Designing a minibinder against a toxin from Vandammella animalimorsus

The target is a toxin from Vandammella animalimorsus, or possibly one domain of it: MPVNYQLTNQAVADLASIWEYSANQWGIAQAERYVRLIDQACQALGAGRLQGQSAEAIRSGYHKYVIGQHLLFYRHQGSNPLLIVRILHQRMDAARHLE

The starting minibinder is: MSIKEFLEKLEEAAAKALSSNSEESFEELIDAAKELFKEAKGKDEELEEEAEELIKIIKEKGPNGIIEVEIFIKKVKYKKRNQ

Structure prediction before any mutation:
């Protein structure tokens, strides 16, 4: 099966932190559901079934998509899968955390 | 190698597979899951069953199943920390 997205190393760490926080707040079952929701959104964005909004004001070529309490920041890679650059809580300053 | 060490190896393989998205990294991931299954056999029945199911899911979903490995690892580590 084709792969719809990739994560930067920072985005992998972001996802791990989201799981841990969610498990501590709501328990394992809810953390799993939330991380799968994020995965489903990433898959859909990479496949073109969903589209985020331009984040050009923050960084040229970047897009954002709201999922739950987080923003998925991503960019296209030509023929390579869509790249998830960061997964940041909505209260975080994206301009300071993208790079 | 202990169960803890195999879990760490599996975690590293999953992170690499998520970021590189290569056939090689995916095969390394499957191999690491099989090693964990073998080590759990006869030692930790719940982990053995969960690892066996994880391997089936990864094979069925292919690269789209890599996220299930991350979820599995976090769950196992969380349970052990809170026991």
């Amino acid at each position: 099966m084709p792969v719809n997205y990739q994560l930067t190393n920072q985005a992998v760490a972001d996802l791990a932190s989201i799981w841990e926080y969610s498990a501590n707040q709501w328990g394992i079952a809810q953390a799993e559901r939330y991380v799968r929701l994020i995965d489903q959104a990433c898959q859909a964005l990479g496949a073109g079934r969903l589209q985020g909004q331009s984040a050009e004001a923050i960084r040229s070529g970047y897009h954002k998509y709201v999922i739950g309490q987080h923003l998925l920041f991503y960019r296209h890679q030509g023929s390579n899968p869509l790249l998830i650059v960061r997964i940041l809580h909505q209260r975080m300053d994206a301009a300071r955390h993208l790079e | 190698m202990s169960i803890k060490e195999f879990l760490e190896k599996l975690e590293e393989a999953a992170a690499k597979a998520l970021s590189s998205n290569s056939e090689e990294s995916f095969e390394e991931l499957i191999d690491a899951a099989k090693e964990l299954f073998k080590e759990a056999k006869g030692k930790d029945e719940e982990l053995e069953e969960e690892a066996e199911e994880l391997i089936k899911i990864i094979k069925e979903k292919g690269p789209n199943g890599i996220i299930e490995v991350e979820i599995f690892i976090k769950k196992v580590k969380y349970k052990k920390r809170n026991q």

All structures here are computer predictions, and the effect of each change is inferred from them rather than measured.

Does predicted binding drop when the binder takes Ser19Asn? No, it holds about steady. Ser19, in the binder's first helix, makes a backbone hydrogen bond to the target's Gln6, whereas asparagine bonds to the target's Asn9. Binder Leu18 loses its hold on the target's Leu7, while binder Lys74 gains a salt bridge to the target's Glu20. Gains and losses seem to cancel, and the starting design stays.

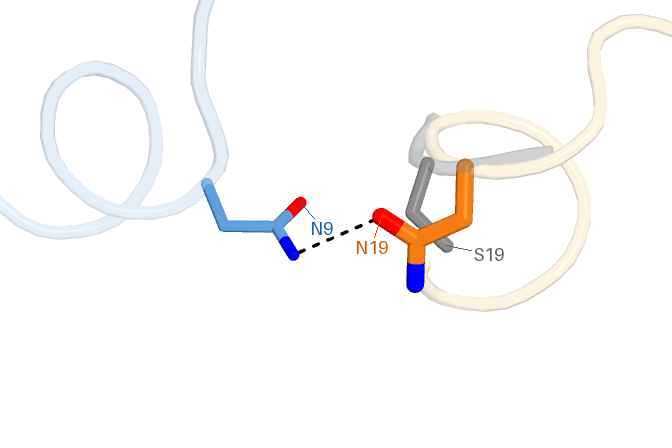
Ser19Asn beside the target's Asn9, with the old binder laid onto the new pose, the old side chain gray, the new one orange and target residues blue. In every panel, a dashed line is a polar contact in that particular model; the discussion ignores those that don't recur across predictions.

Does Ser19Val retain, exceed or fall short of the starting design's predicted binding? It exceeds it. Valine keeps the backbone hydrogen bond to the target's Gln6 and also rests against Asn9. Binder Asn21 and Pro63 pick up contacts with the first few residues of the target. A small branched side chain probably helps by adding packing without disturbing the backbone bond. This becomes the best design so far.

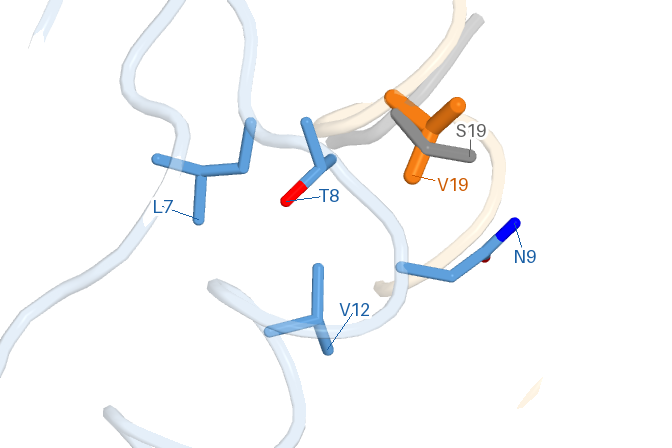
Ser19Val with the target's Leu7, Thr8, Asn9 and Val12.

Is the binder predicted to be worse after Leu18Pro than the best design so far? Yes, far worse. Leu18 lies against the target's Leu7, and their backbones share a hydrogen bond. Proline only grazes the target's Asn9, the pose shifts, and binder Val19 loses its contacts too. Proline has no backbone NH and distorts helices, so it likely spoils the geometry of this pairing. Leucine stays.

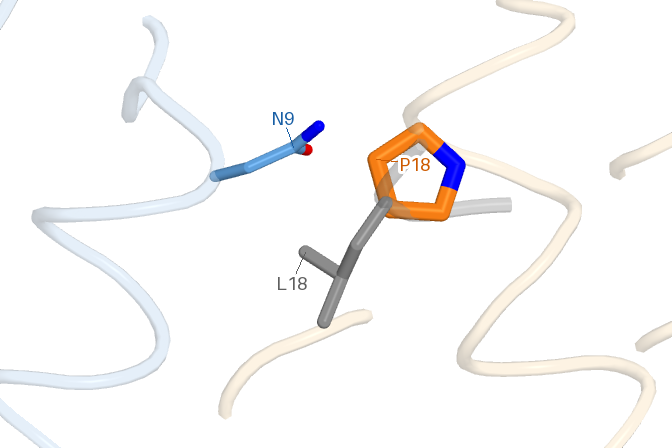
Leu18Pro and the target's Asn9, with the old binder laid onto the new pose.

With Tyr78Glu, does computed binding drop? Yes, steeply. Tyr78, in the binder's fourth helix, covers the target's Trp19, Ala23 and Ile28 and forms a hydrogen bond with Asn24. Glutamate keeps only the contact with Ile28. A charged, narrower side chain is probably a poor cover for this largely nonpolar patch, and the tyrosine is kept.

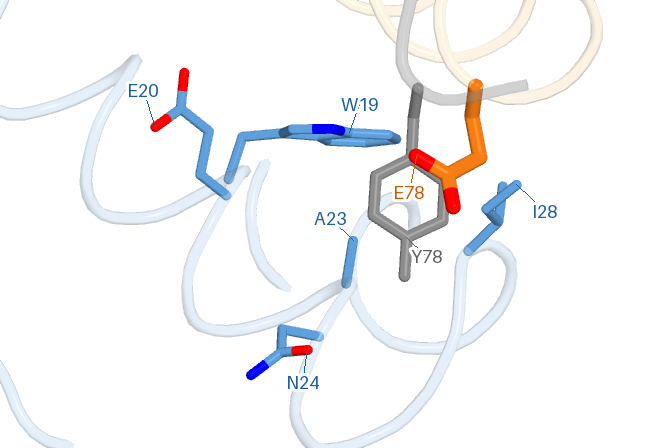
Tyr78Glu among the target's Trp19, Glu20, Ala23, Asn24 and Ile28.

How does Lys74Gln compare with the best design so far in predicted binding? It exceeds it. Both side chains reach from the fourth helix to the target's Ala16 and Trp19. Elsewhere, binder Leu18 now meets the target's Val12, and binder Lys75 meets Trp19. Neutral glutamine may be easier to bury against these nonpolar residues than charged lysine. It is carried forward alongside Val19.

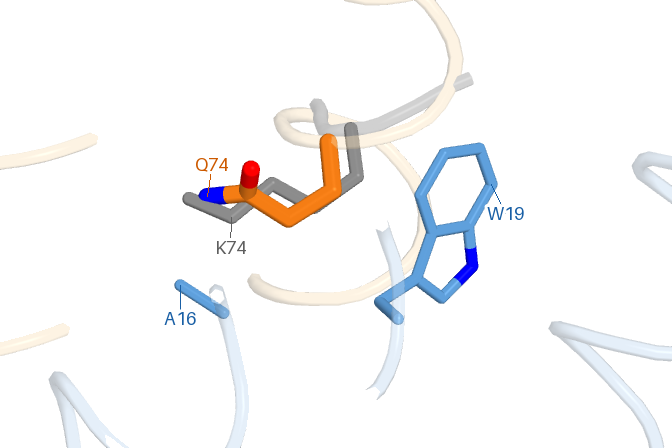
Lys74Gln against the target's Ala16 and Trp19.

Does Asn21Lys + Ile71Met + Lys75Glu make a worse binder in the prediction? Yes, a much worse one, with no reliable placement on the target. Before, the binder's loop residue Asn21 touches the target's Val3 and Gln6, Ile71 sits against Glu32, Val35 and Arg36, and Lys75 forms a salt bridge with Glu32. Turning that lysine into an acid could replace attraction with repulsion, but the blame cannot be assigned to any single change. None is kept.

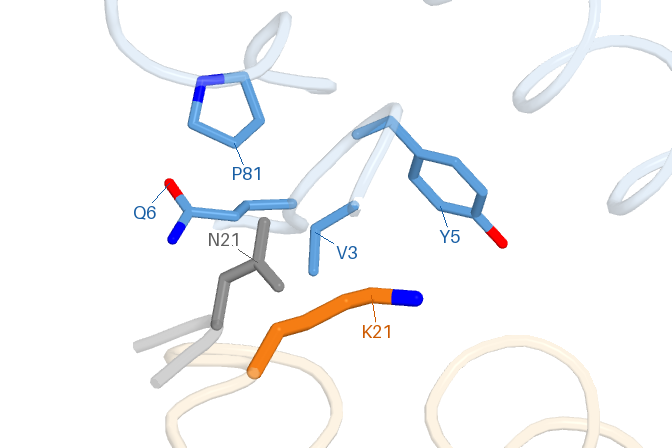
Asn21Lys near the target's Val3, Tyr5, Gln6 and Pro81.

Does modelled binding fall with Gly65Ala? Yes, by a large margin. Neither residue makes steady contact with the target from this binder loop, so contacts do not explain the result. Glycine can adopt backbone angles that strain other residues, and the loop may need that freedom to position the fourth helix. Gly65 remains.

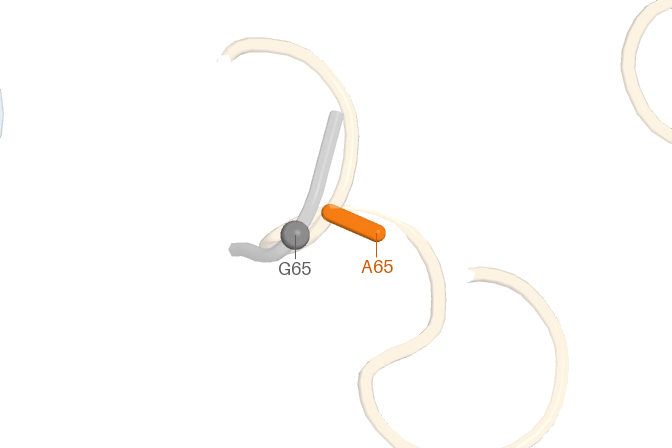
Gly65Ala, with no target residue close enough to be drawn.

Does Arg81Lys match, beat or trail the predicted binding of the best design so far? It roughly matches it. Near the end of the fourth helix, either residue forms a salt bridge with the target's Glu20. The positive charge seems to matter more than the group that carries it. With no clear gain, arginine stays.

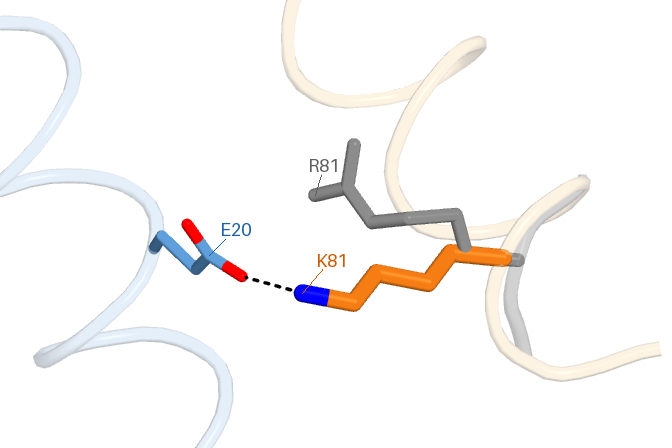
Arg81Lys beside the target's Glu20.

Is the binder expected to do worse with Lys61Gln + Pro63Phe + Arg81Leu? Yes, it is predicted to bind less well. Position 61, in the third helix, has no steady target contact either way. In the following loop, Pro63 brushes the target's Met1 and Val3, whereas phenylalanine settles against Val3 and Tyr5. Leu81 gives up the salt bridge to the target's Glu20. That loss may outweigh the added packing, though the effects cannot be separated. The set is discarded.

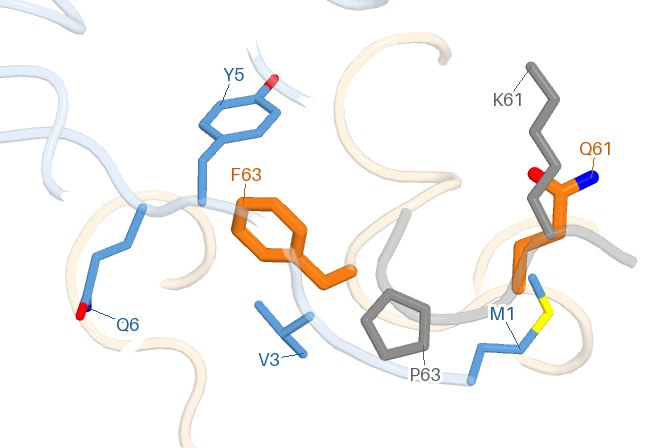
Pro63Phe and Lys61Gln with the target's Met1, Val3, Tyr5 and Gln6.

Does Ser20Thr lower predicted binding? No, it stays about level. At the end of the binder's first helix, serine and threonine both make only light contact with the target's Gln6. The extra methyl group appears to find nothing useful to do, and serine is retained.

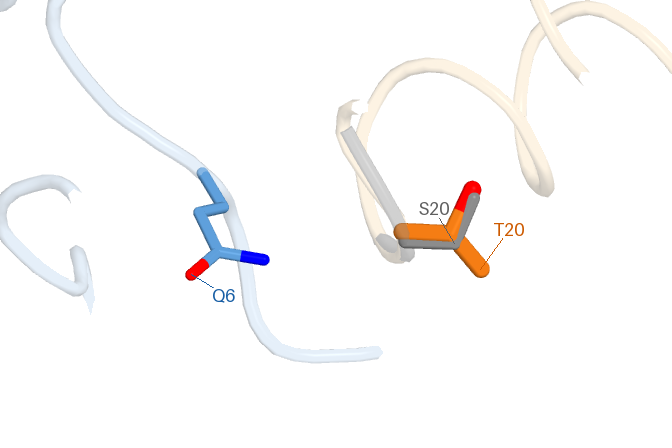
Ser20Thr next to the target's Gln6.

Where does Glu68Asp + Lys75Tyr + Arg81Glu stand against the best design so far in computed binding? It falls far short, and no trustworthy pose emerges. The original residues, all in the fourth helix, form salt bridges with the target's Arg36, Glu32 and Glu20, respectively. The changes shorten the first side chain, remove the charge of the second and reverse that of the third. Disrupted charge pairing is a plausible cause, though no change is tested alone. All are left behind.

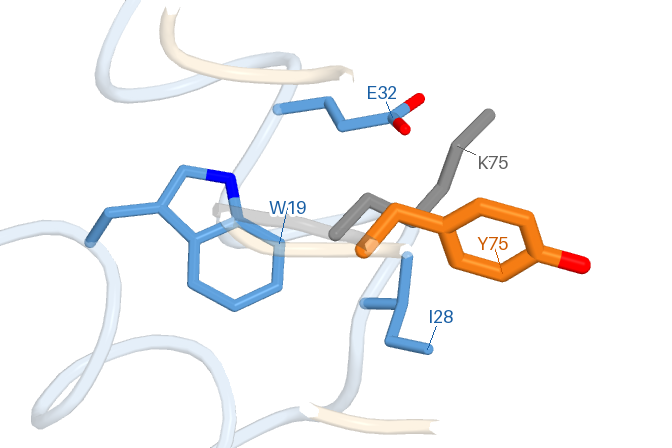
Lys75Tyr with the target's Trp19, Ile28 and Glu32, the variant laid onto the earlier design's pose.

Is predicted binding poorer after Glu70Asn? Yes, it is. Glu70, in the fourth helix, just reaches the target's Ala16, and the shorter asparagine has no steady contact. Reach may matter here, although so faint a contact is a thin explanation for the decline. The change is not adopted.

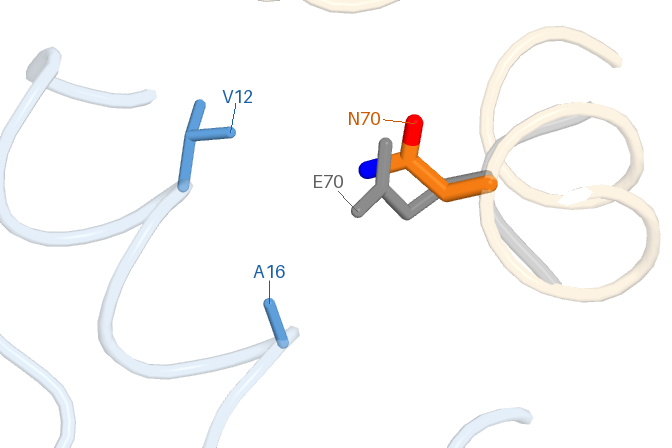
Glu70Asn near the target's Val12 and Ala16.

Does Asn21Ile cost the binder any predicted binding? No, it is about unchanged. Like asparagine, isoleucine leans from the binder's loop onto the target's Val3 and Gln6. This spot apparently tolerates a nonpolar side chain as readily as a polar one. Asparagine stays in the best design so far.

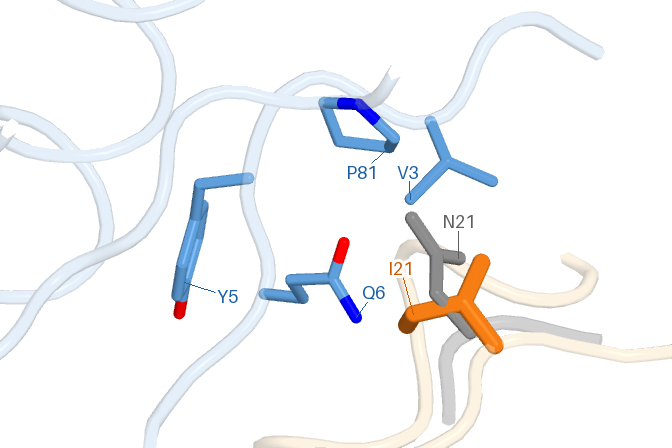
Asn21Ile with the target's Val3, Tyr5, Gln6 and Pro81.

Does Asn21Val retain, exceed or fall short of that design's predicted binding? It exceeds it. Valine touches the same target residues, Val3 and Gln6, so the contacts do not explain the gain. Since isoleucine brings no benefit, nonpolar character alone is unlikely to be the reason, and valine's compact shape may simply fit better. Val21 joins Val19 and Gln74.

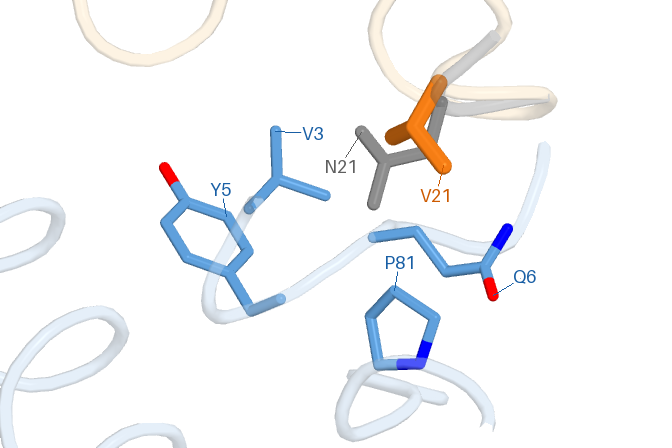
Asn21Val with the target's Val3, Tyr5, Gln6 and Pro81.

Is the binder modelled to be worse after Ile71Leu? No, it comes out about the same. Leucine occupies the same site against the target's Glu32, Val35 and Arg36. Binder Lys75 loses its salt bridge with the target's Glu32 and its contact with Trp19, while binder Phe26 gains a contact with the target's Met1. Either aliphatic shape seems to serve, and isoleucine is kept.

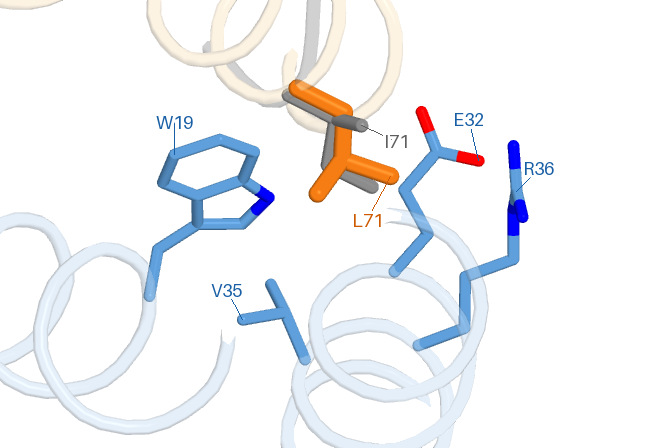
Ile71Leu among the target's Trp19, Glu32, Val35 and Arg36.

Does predicted binding drop with Leu18Tyr + Val21Gly + Glu70Phe? No, it climbs. Tyr18 preserves the backbone hydrogen bond with the target's Leu7 and the packing against Leu7 and Val12, and extends to Tyr5. Gly21 only skims the target's Val3 and Gln6. Where Glu70 merely brushes the target's Ala16, phenylalanine lies across Leu15, Ala16 and Trp19. Binder Ser20 and Asn64 also gain hydrogen bonds, although a few packing contacts elsewhere disappear. The aromatic rings plausibly bury more nonpolar surface, but the credit belongs to the set, which is carried forward whole.

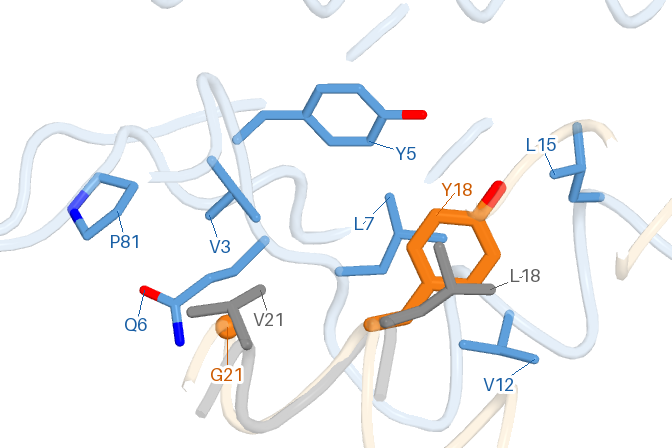
Leu18Tyr and Val21Gly with the target's Val3, Tyr5, Gln6, Leu7, Val12, Leu15 and Pro81.

The best design overall carries Leu18Tyr + Ser19Val + Asn21Gly + Glu70Phe + Lys74Gln. It is predicted to bind far better than the start, with a confidently modelled interface, and its sequence is: MSIKEFLEKLEEAAAKAYVSGSEESFEELIDAAKELFKEAKGKDEELEEEAEELIKIIKEKGPNGIIEVFIFIQKVKYKKRNQ

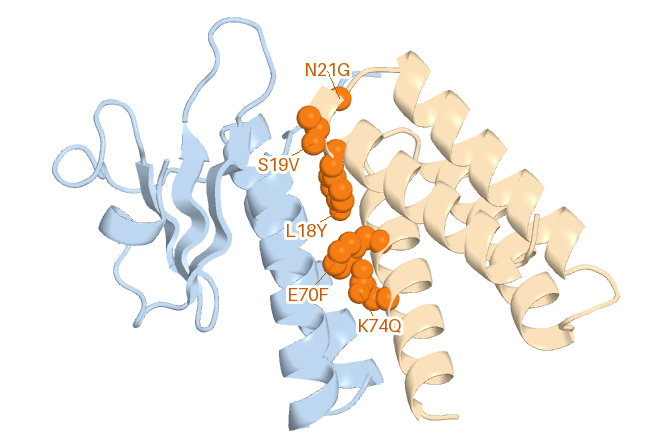
The whole final complex, with the target pale blue, the binder pale orange and side chains that differ from the start shown as orange spheres.

The predictions favor a binder that holds both the target's N-terminal stretch and the helical face beside it. For the first, binder positions 18 to 20 supply backbone hydrogen bonds to the target's Gln6 and Leu7, with a bulky leucine or tyrosine at 18 and valine at 19. Small residues appear to suit position 21, where valine helps alone and glycine is part of the best combination.

On the helical face, the predictions favor covering the nonpolar surface around the target's Trp19. That means tyrosine at binder position 78, neutral glutamine at 74 and, on the evidence of a combined change, phenylalanine at 70. Isoleucine or leucine at 71 fills the site by the target's Val35. Around this core, the favored designs pair complementary charges: binder Glu68 with the target's Arg36, binder Lys75 with Glu32, and arginine or lysine at binder position 81 with Glu20.

The predictions argue against proline at binder position 18, glutamate at 78, asparagine at 70 and, more tentatively, combinations that remove or reverse those charges. They also favor leaving the binder's Gly65 alone, even though it makes no steady contact with the target.